The starting design was a 118-residue nanobody modelled against the strands and adjoining loops of an acyl-CoA thioesterase from Deinococcus. All structures and binding changes described here were computed, not measured.

Target sequence: MSRTLVVPPPAHPSAADGTTSCAPAATAEQLRLRRFSLRLTVQSAELDELGHVNNVVYLGWIEQVARAHAESVGAGFAEMSATGVVAVVRKHSLHYHRSALLGDEVEIQTQIETGGGLRAVRQNRIVNATTGELLVDGETEWVWINPQTGRPKRPPQELLSRFGY

Starting design: EVQLVESGGGLVQPGGSLTLSCAASGFIFTDYVMAWYRQAPGKKRELVAGINIEGKTKYMDSVKGRFTISRDNAKNSVYLQMNSLRAEDTAVYYCAAVDLWDKDLTYWGQGTLVTVSS

Predicted starting complex, target first:
Amino acid sequence: MSRTLVVPPPAHPSAADGTTSCAPAATAEQLRLRRFSLRLTVQSAELDELGHVNNVVYLGWIEQVARAHAESVGAGFAEMSATGVVAVVRKHSLHYHRSALLGDEVEIQTQIETGGGLRAVRQNRIVNATTGELLVDGETEWVWINPQTGRPKRPPQELLSRFGY
Amino acid sequence: EVQLVESGGGLVQPGGSLTLSCAASGFIFTDYVMAWYRQAPGKKRELVAGINIEGKTKYMDSVKGRFTISRDNAKNSVYLQMNSLRAEDTAVYYCAAVDLWDKDLTYWGQGTLVTVSS
């Protein structure tokens, strides 16, 4: 059987009603390119003195999955820089629901929710890969910039298409 | 149509054993984490045990060493062996097929009642 499939979240049930914009629906291929995940096992160095994963560690995993996603589609830092743009984080937002513990297997999931412009928003989730329980969710706002000037710069369309835009 | 059908619940004395079964149909069983939840009267539904496609398991603390979750991917079935039952294990037990990406795609059975009473 082929690798499948995490079914993506419903893309925008509210956006499909067209009240604020009428964006075309993404194809299944585009949705696949917009999402990525990593599996990790919680290690002792990641724990606080209560035996819970330190809250800062979850943010590190979220940055790690974003970087790995970009590399998986051939759009890592070197490839971005060659086109004259890089993506930098403008804002993280996280909600903590349940702690991860030593030896837990977690899946760090990211999906680009908005892209194709000067900004990209990733929706991130960290789940227990054994039970499906949600541990952390949140979003990351990225801005494309010219690395030489620091000013916003739209990436070339070819680069956006590697992320399914 | 997706179905999860639990069986094996009943009345048992403290210290007794039961095996719960859940037969699944209507979806690709091996794409899902399988879990047992329970809900006692007046309490929130709580995770009892989970098992992923590779067979790795996780249990709530109060059932570790007493309960064993297992799955048979060829029969599309998941089981919960419950030993050394206690009064506090009395609850309706639910089988769940959990989607790791979209919790709204989690499927639930209708539940089977376990009563631990002398």
């Amino acid at each position: 059987m082929s690798r499948t499939l995490v079914v993506p979240p419903p893309a925008h049930p509210s956006a499909a009603d067209g009240t604020t914009s009428c964006a075309p629906a993404a194809t299944a291929e585009q949705l696949r390119l917009r999402r990525f995940s990593l599996r990790l096992t919680v290690q002792s160095a990641e724990l606080d003195e209560l035996g819970h994963v330190n809250n800062v560690v979850y943010l590190g995993w979220i940055e790690q999955v974003a970087r790995a996603h970009a590399e998986s589609v051939g759009a890592g830092f070197a490839e971005m820089s060659a086109t004259g743009v890089v993506a930098v984080v403008r804002k993280h937002s996280l909600h903590y629901h349940r702690s991860a513990l030593l030896g837990d297997e977690v899946e760090i999931q990211t999906q680009i929710e908005t892209g194709g412009g000067l900004r990209a928003v990733r929706q991130n989730r960290i789940v227990n890969a054994t039970t499906g329980e949600l541990l952390v969710d949140g979003e990351t706002e990225w801005v494309w910039i010219n690395p030489q000037t620091g000013r916003p710069k739209r990436p070339p369309q070819e680069l956006l298409s590697r992320f399914g835009y | 149509e997706v179905q999860l059908v639990e069986s094996g619940g009943g009345l048992v004395q403290p210290g007794g054993s039961l095996t719960l079964s859940c037969a699944a149909s209507g979806f690709i069983f091996t794409d899902y984490v399988m879990a047992w939840y329970r809900q006692a009267p007046g309490k929130k539904r709580e995770l009892v045990a989970g098992i992923n496609i590779e067979g790795k398991t996780k249990y709530m603390d109060s059932v570790k060493g007493r309960f064993t979750i297992s799955r048979d991917n060829a029969k599309n079935s998941v089981y919960l062996q419950m030993n050394s039952l206690r009064a506090e294990d009395t609850a309706v037990y639910y089988c769940a097929a959990v989607d790791l990406w979209d919790k709204d795609l989690t499927y639930w059975g209708q539940g089977t009642l376990v009563t631990v009473s002398s």

Residues are numbered sequentially along each chain, not by an antibody scheme. Binder V33, L47, K58 and V98 gathered around the target's T130–E133 loop, and I51 made a backbone-to-backbone hydrogen bond with T130. In CDR2, K56 hydrogen-bonded to the backbone of target G103, while K58 formed a salt bridge with target D104. In CDR3, L100 rested on target V127 and A129, and W101 on R35, F36 and Q109. Both hydrogen-bonded through their backbones to target R125, and L100 also to Q109.

## Candidate 1: K56R, T57A, V98I

Relative to the starting design, K56R, T57A and V98I made the predicted interaction neither stronger nor weaker. R56 traded the hydrogen bond to target G103 for a salt bridge with E105, A57 stayed marginal, and I98 eased away from target G132. Binder W101 and D102 picked up target P9 and S14, respectively. Gains and losses may have cancelled, and the starting design remained the parent, the basis for further substitutions.

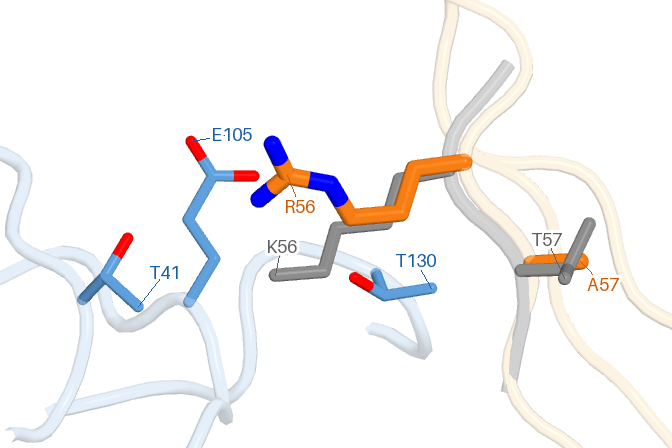
K56R and T57A near target T41, E105 and T130, with the old binder overlaid on the new pose, old side chains gray, new ones orange and target residues blue. Each close-up shows one of several predicted models, with close polar atoms joined by dashes; the text goes by what most predictions agree on, which may be fewer bonds.

## Candidate 2: N52H

Modelling suggested that N52H cost the binder affinity. The asparagine had only grazed target E105, A129 and T130, and histidine did the same while also brushing R39. These contacts did not explain the loss.

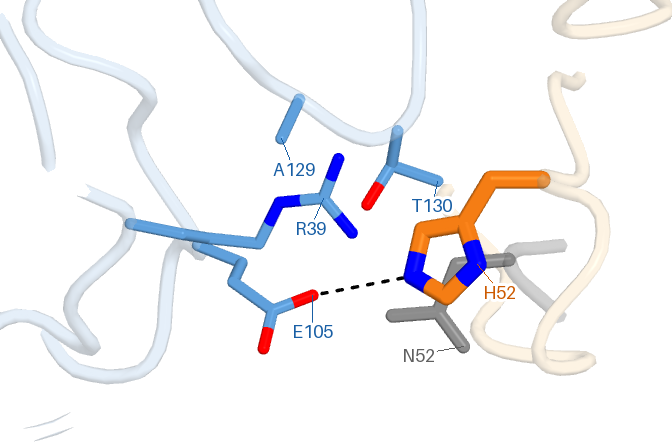
N52H beside target R39, E105, A129 and T130.

## Candidate 3: V33Y, L100K, D102W

Built into the parent, V33Y, L100K and D102W loosened predicted binding greatly, leaving no reliable pose. V33 had sat against target T130 and T131, L100 against V127 and A129, and D102 at the edge of R125. Added bulk or a charge on a nonpolar patch could have been responsible, but the effects were not separable.

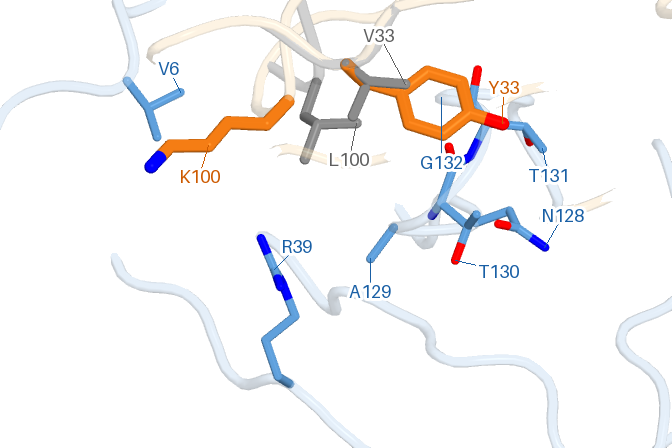
L100K and V33Y overlaid on the parent's pose, near target R39, A129, T130 and T131.

## Candidate 4: I53A, D102Y, K103P

Compared with the parent, I53A, D102Y and K103P strengthened the computed interaction, and all were carried forward. Where D102 had only skimmed target R125, Y102 lay against H12 and hydrogen-bonded to R35, plausibly because tyrosine offers a broad ring with a polar tip. P103 came lightly against target R125 and G132, where the lysine had made no lasting contact. Position 53 stayed out of the interface, and L100 lost its backbone bond to target R125. This candidate alone could not apportion the credit.

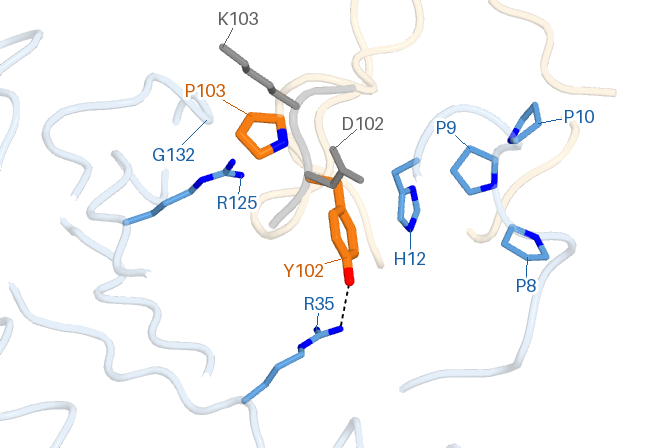
D102Y and K103P with target P10, H12, R35, R125 and G132.

## Candidate 5: I51F, T57D, P103G

With I51F, T57D and P103G, the binder was predicted to lose much of its affinity and could not be placed with confidence. I51 had supplied the backbone bond to target T130, whereas T57 and P103 were peripheral. Phenylalanine might have displaced that backbone, or glycine made CDR3 too flexible, though neither was tested alone.

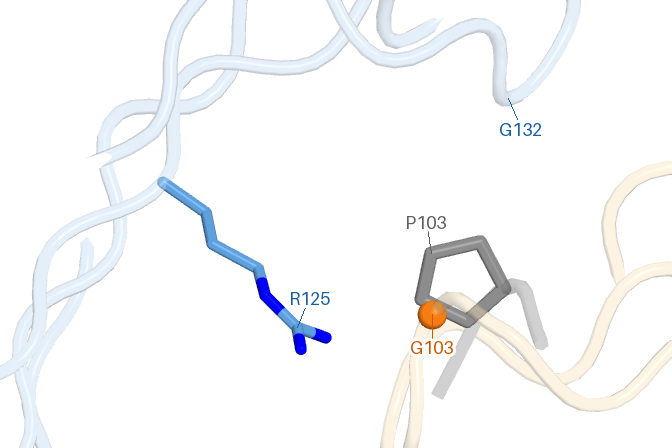
P103G overlaid on the parent's pose, near target R125 and G132.

## Candidate 6: K56Y, W101L

Introduced together, K56Y and W101L sharply loosened modelled binding. They removed the lysine that bonded to the backbone of target G103 and the indole that covered R35, F36 and Q109. No dependable pose emerged, and either loss could have mattered.

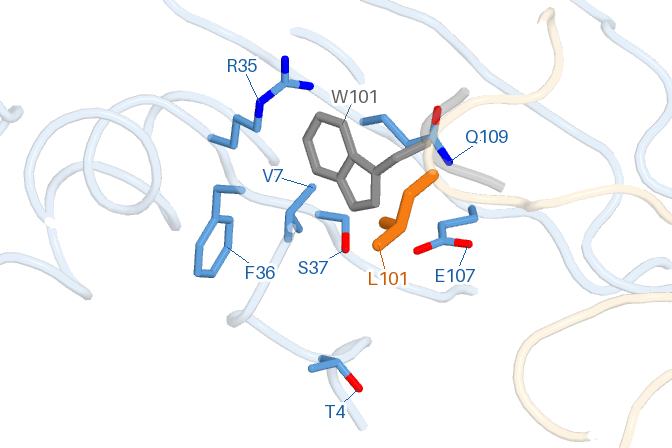
W101L with target R35, F36, S37 and Q109.

## Candidate 7: L100Y, W101N

Relative to the parent, L100Y and W101N made the predicted interaction far weaker, and the binding geometry became uncertain. A bulkier ring replaced the leucine on target V127 and A129, and a small amide replaced the indole on R35, F36 and Q109. Crowding at one position and lost surface at the other were both plausible.

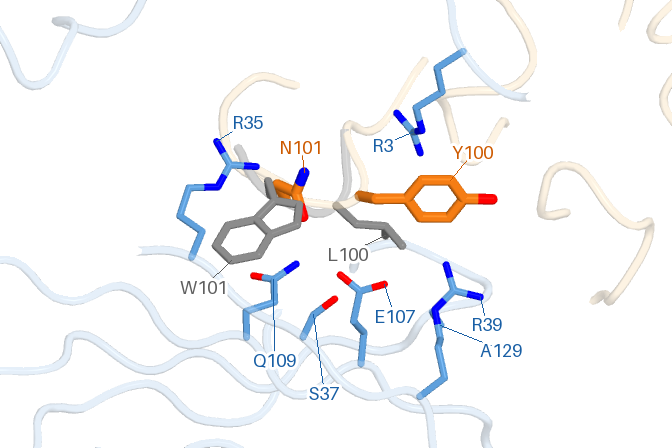
L100Y and W101N overlaid on the parent's pose, near target R35, E107, Q109 and A129.

## Candidate 8: W101Y

Modelling indicated a large loss of affinity upon W101Y. Tyrosine kept the contact with target Q109 but gave up R35, F36 and the backbone bond to R125, and binder Y102 came off target H12. Aromatic character was apparently not enough; the larger indole may have both spanned the strands and positioned its neighbour.

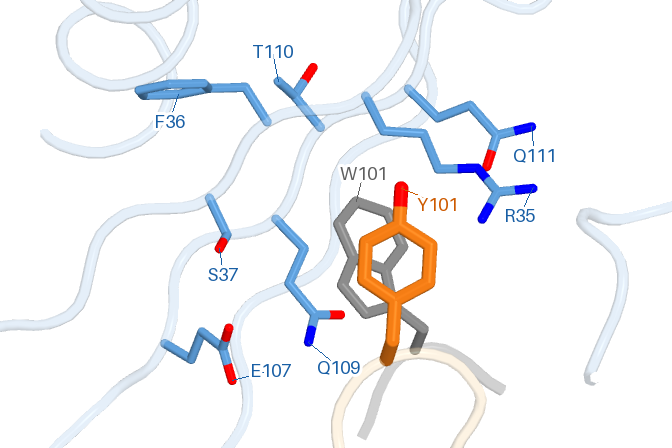
W101Y with target R35, F36, Q109 and Q111.

## Candidate 9: W101K

Placed in the parent, W101K loosened predicted binding. In place of tryptophan's broad contacts, lysine only brushed target Q109. The binder shifted, V33 leaving target T130 and Y102 leaving H12. Meanwhile P103 settled on target V127 and binder D104 formed a salt bridge with R125, which may explain why the penalty was milder than with tyrosine.

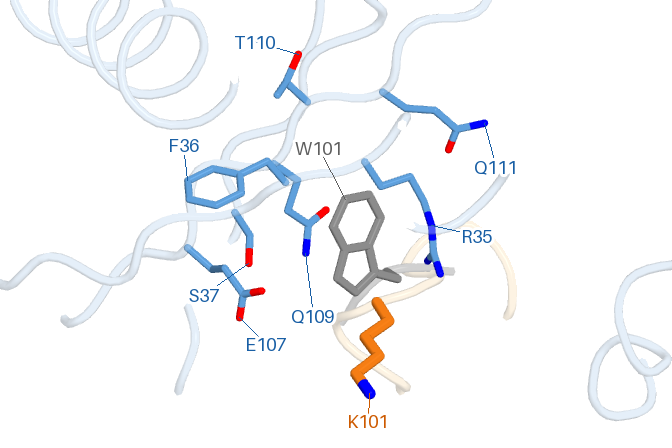
W101K beside target R35, F36, E107 and Q109.

## Candidate 10: L100W

Against the parent, L100W made the computed interaction far weaker, with no trustworthy pose. Leucine had fitted against target V127 and A129 while its backbone bonded to Q109. Tryptophan is also hydrophobic, so its size or shape was the likelier problem.

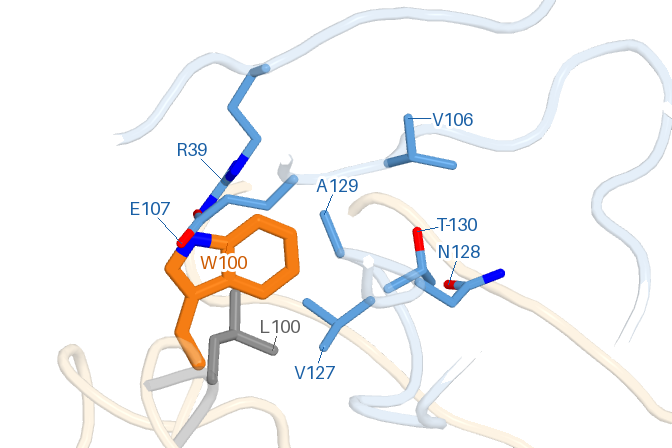
L100W overlaid on the parent's pose, near target R39, E107, V127 and A129.

## Candidate 11: D99L

Upon D99L, the binder gained predicted affinity, and this candidate became the parent. Aspartate had made no persistent contact, whereas leucine nestled against target P10 and P13, whose nonpolar rings probably suited it better than a carboxylate. W101 also gained contact with target P10 and S37, including a hydrogen bond to the serine, although V98 drew back from G132.

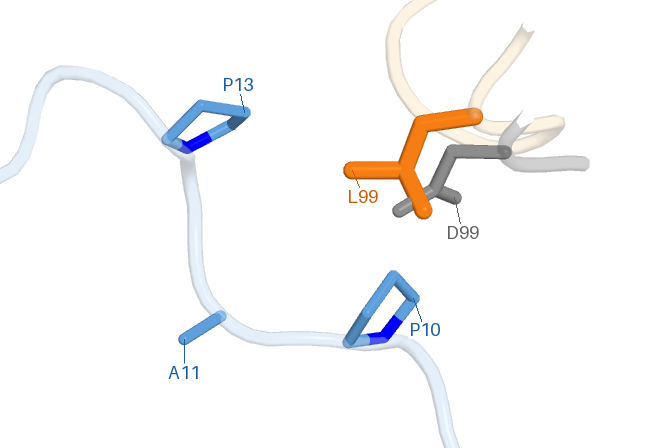
D99L with target P10, A11 and P13.

## Candidate 12: L100N

Engineered into the new parent, L100N greatly loosened predicted binding. Asparagine retained target V127 and the backbone bond to Q109, and hydrogen-bonded to E107, but lacked leucine's packing against E107 and A129. The binder shifted, separating V33 from target T130 and breaking the bonds from I51 to T130 and K56 to G103. The new polar contact seemed to come at the expense of the wider interface.

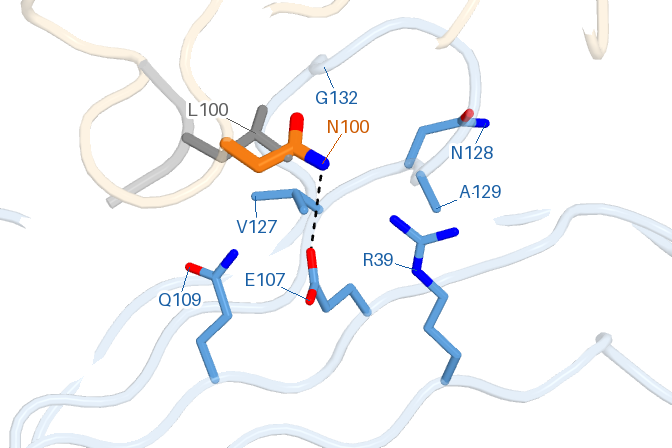
L100N with target E107, Q109, V127 and A129.

## Candidate 13: V33S, T57Q, L100N

Relative to the parent, V33S, T57Q and L100N made the modelled interaction far weaker and left the pose unresolved. V33 had contacted target T130 and T131, while T57 scarcely reached T130. L100N had already been very costly alone, so the other substitutions could be judged only as failing to rescue it.

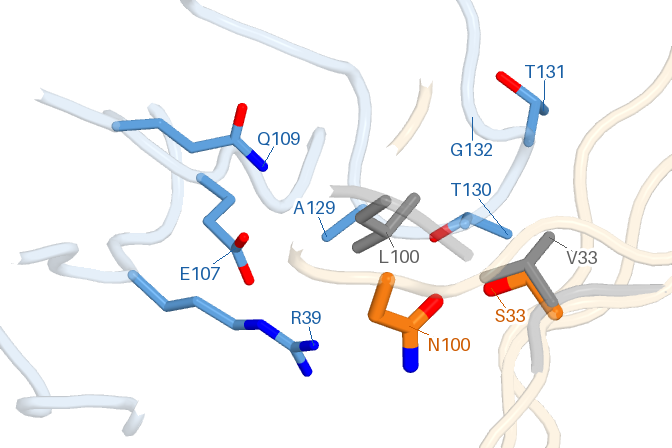
L100N and V33S overlaid on the parent's pose, near target E107, Q109, T130 and T131.

## Candidate 14: V98I, D104E

Modelling suggested that the binder gained affinity with V98I and D104E, and both were kept. Like valine, I98 only skimmed target T131 and G132. Binder E104 just reached target H12, where the shorter aspartate had no stable contact. Such faint contacts did not account for the gain, and neither substitution was tested alone.

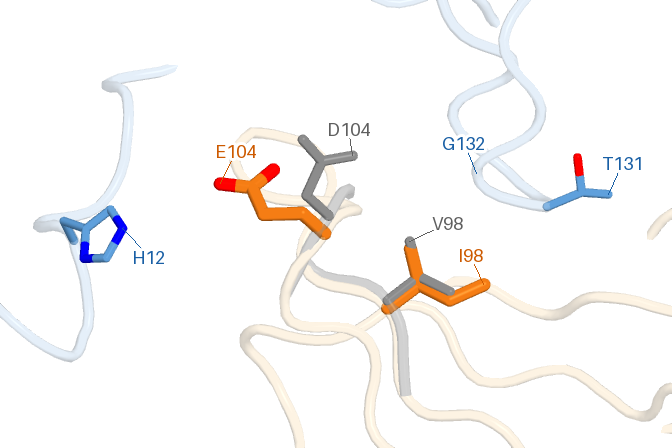
V98I and D104E with target H12, T131 and G132.

## Candidate 15: Y102A

Introduced into this parent, Y102A loosened computed binding. Tyrosine had lain against target P10, H12 and P13 and hydrogen-bonded to R35 and the P10 backbone; alanine merely grazed R125. W101 gained target F36 but lost Q111 and its bond to S37, and L100 lost the backbone bond to R125 that the parent had regained. The tyrosine thus appeared to contribute directly and to steady its neighbours.

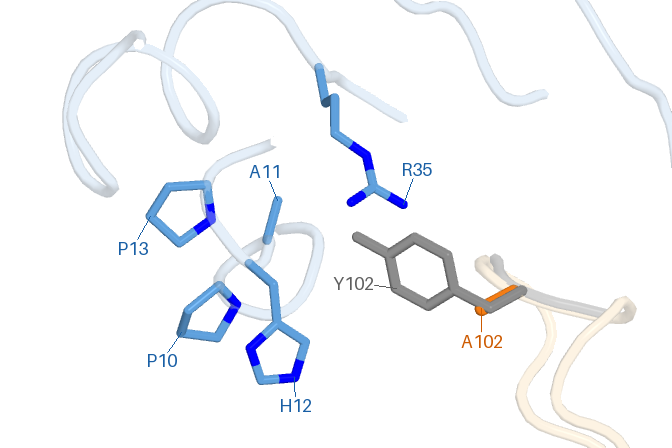
Y102A with target P10, H12, P13 and R35.

## Candidate 16: L100R

Compared with the parent, L100R made the predicted interaction far weaker. Arginine formed a salt bridge with target E107, but abandoned V127, A129 and the backbone bond to R125, and approached the like-charged R39. Gains elsewhere included a salt bridge from binder E54 to R39, yet I51, N52 and K56 lost their hydrogen bonds to target T130, E105 and G103. Charge pairing apparently could not replace leucine's fit and the CDR2 bonds.

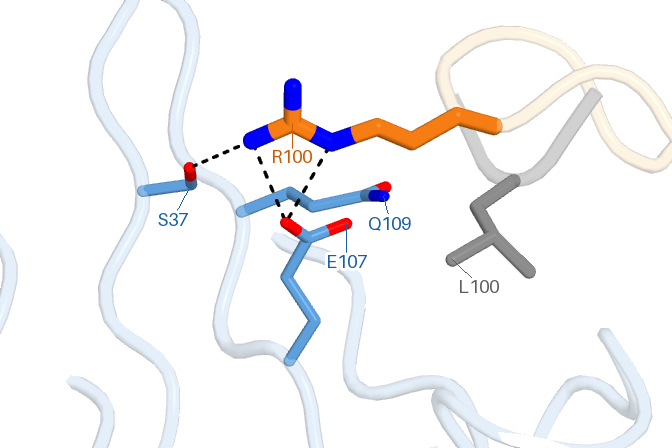
L100R near target S37, E107 and Q109, with the old binder overlaid on the new pose.

## Candidate 17: Y102D

Upon Y102D, the binder was computed to lose affinity. Aspartate hydrogen-bonded to target H12 but reproduced neither the ring's packing nor its bonds to P10 and R35. L99 also came away from target P10 and P13, and W101 lost its bond to S37 while gaining F36. As with alanine, removing the ring seemed to unsettle the surrounding loop.

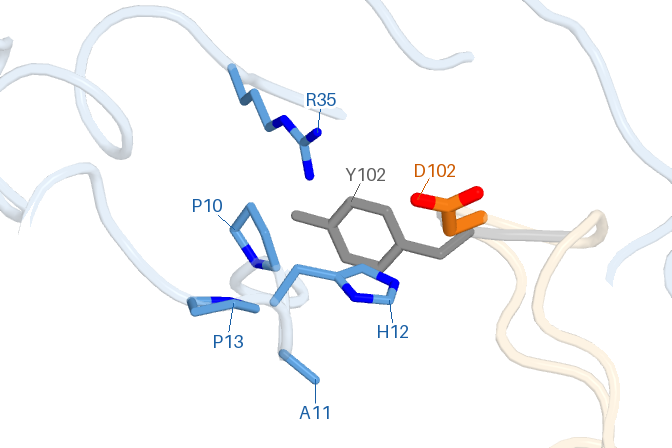
Y102D beside target P10, H12, P13 and R35.

## The resulting design and the target's preferences

Candidate 14 was the best overall, carrying I53A, V98I, D99L, D102Y, K103P and D104E. It was predicted to bind far better than the starting design, with a confidently modelled interface.

Final design: EVQLVESGGGLVQPGGSLTLSCAASGFIFTDYVMAWYRQAPGKKRELVAGINAEGKTKYMDSVKGRFTISRDNAKNSVYLQMNSLRAEDTAVYYCAAILLWYPELTYWGQGTLVTVSS

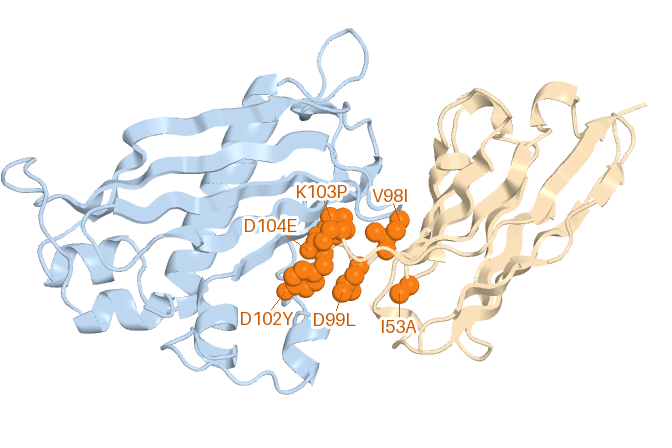
The final complex, with the target pale blue, the binder pale orange and side chains that differ from the start as orange spheres.

The predictions favoured a CDR3 built around L99, L100, W101 and Y102. Position 99 did better with a nonpolar side chain against target P10 and P13. Position 100 preferred leucine on target V127 and A129, with its backbone bonded to Q109 and R125. Position 101 favoured the full indole, reaching from target P9 and P10 across R35, S37, Q109 and Q111. Position 102 favoured tyrosine, which could both cover the target's P10–P13 stretch and hydrogen-bond to R35. Binder P103 on target R125, and L105 on H12 and P13, flanked this core.

The remaining interface was less thoroughly tested, but persisted in the best design: binder V33, L47, I51 and K58 around the target's T130–E133 loop, and polar N52, K56 and K58 facing target G103–E105. The predictions argued against bulkier, polar or charged replacements for L100 and smaller ones for W101 or Y102. They also argued against engaging target E107 with a polar side chain at position 100, which came with lost CDR2 hydrogen bonds and much weaker modelled binding.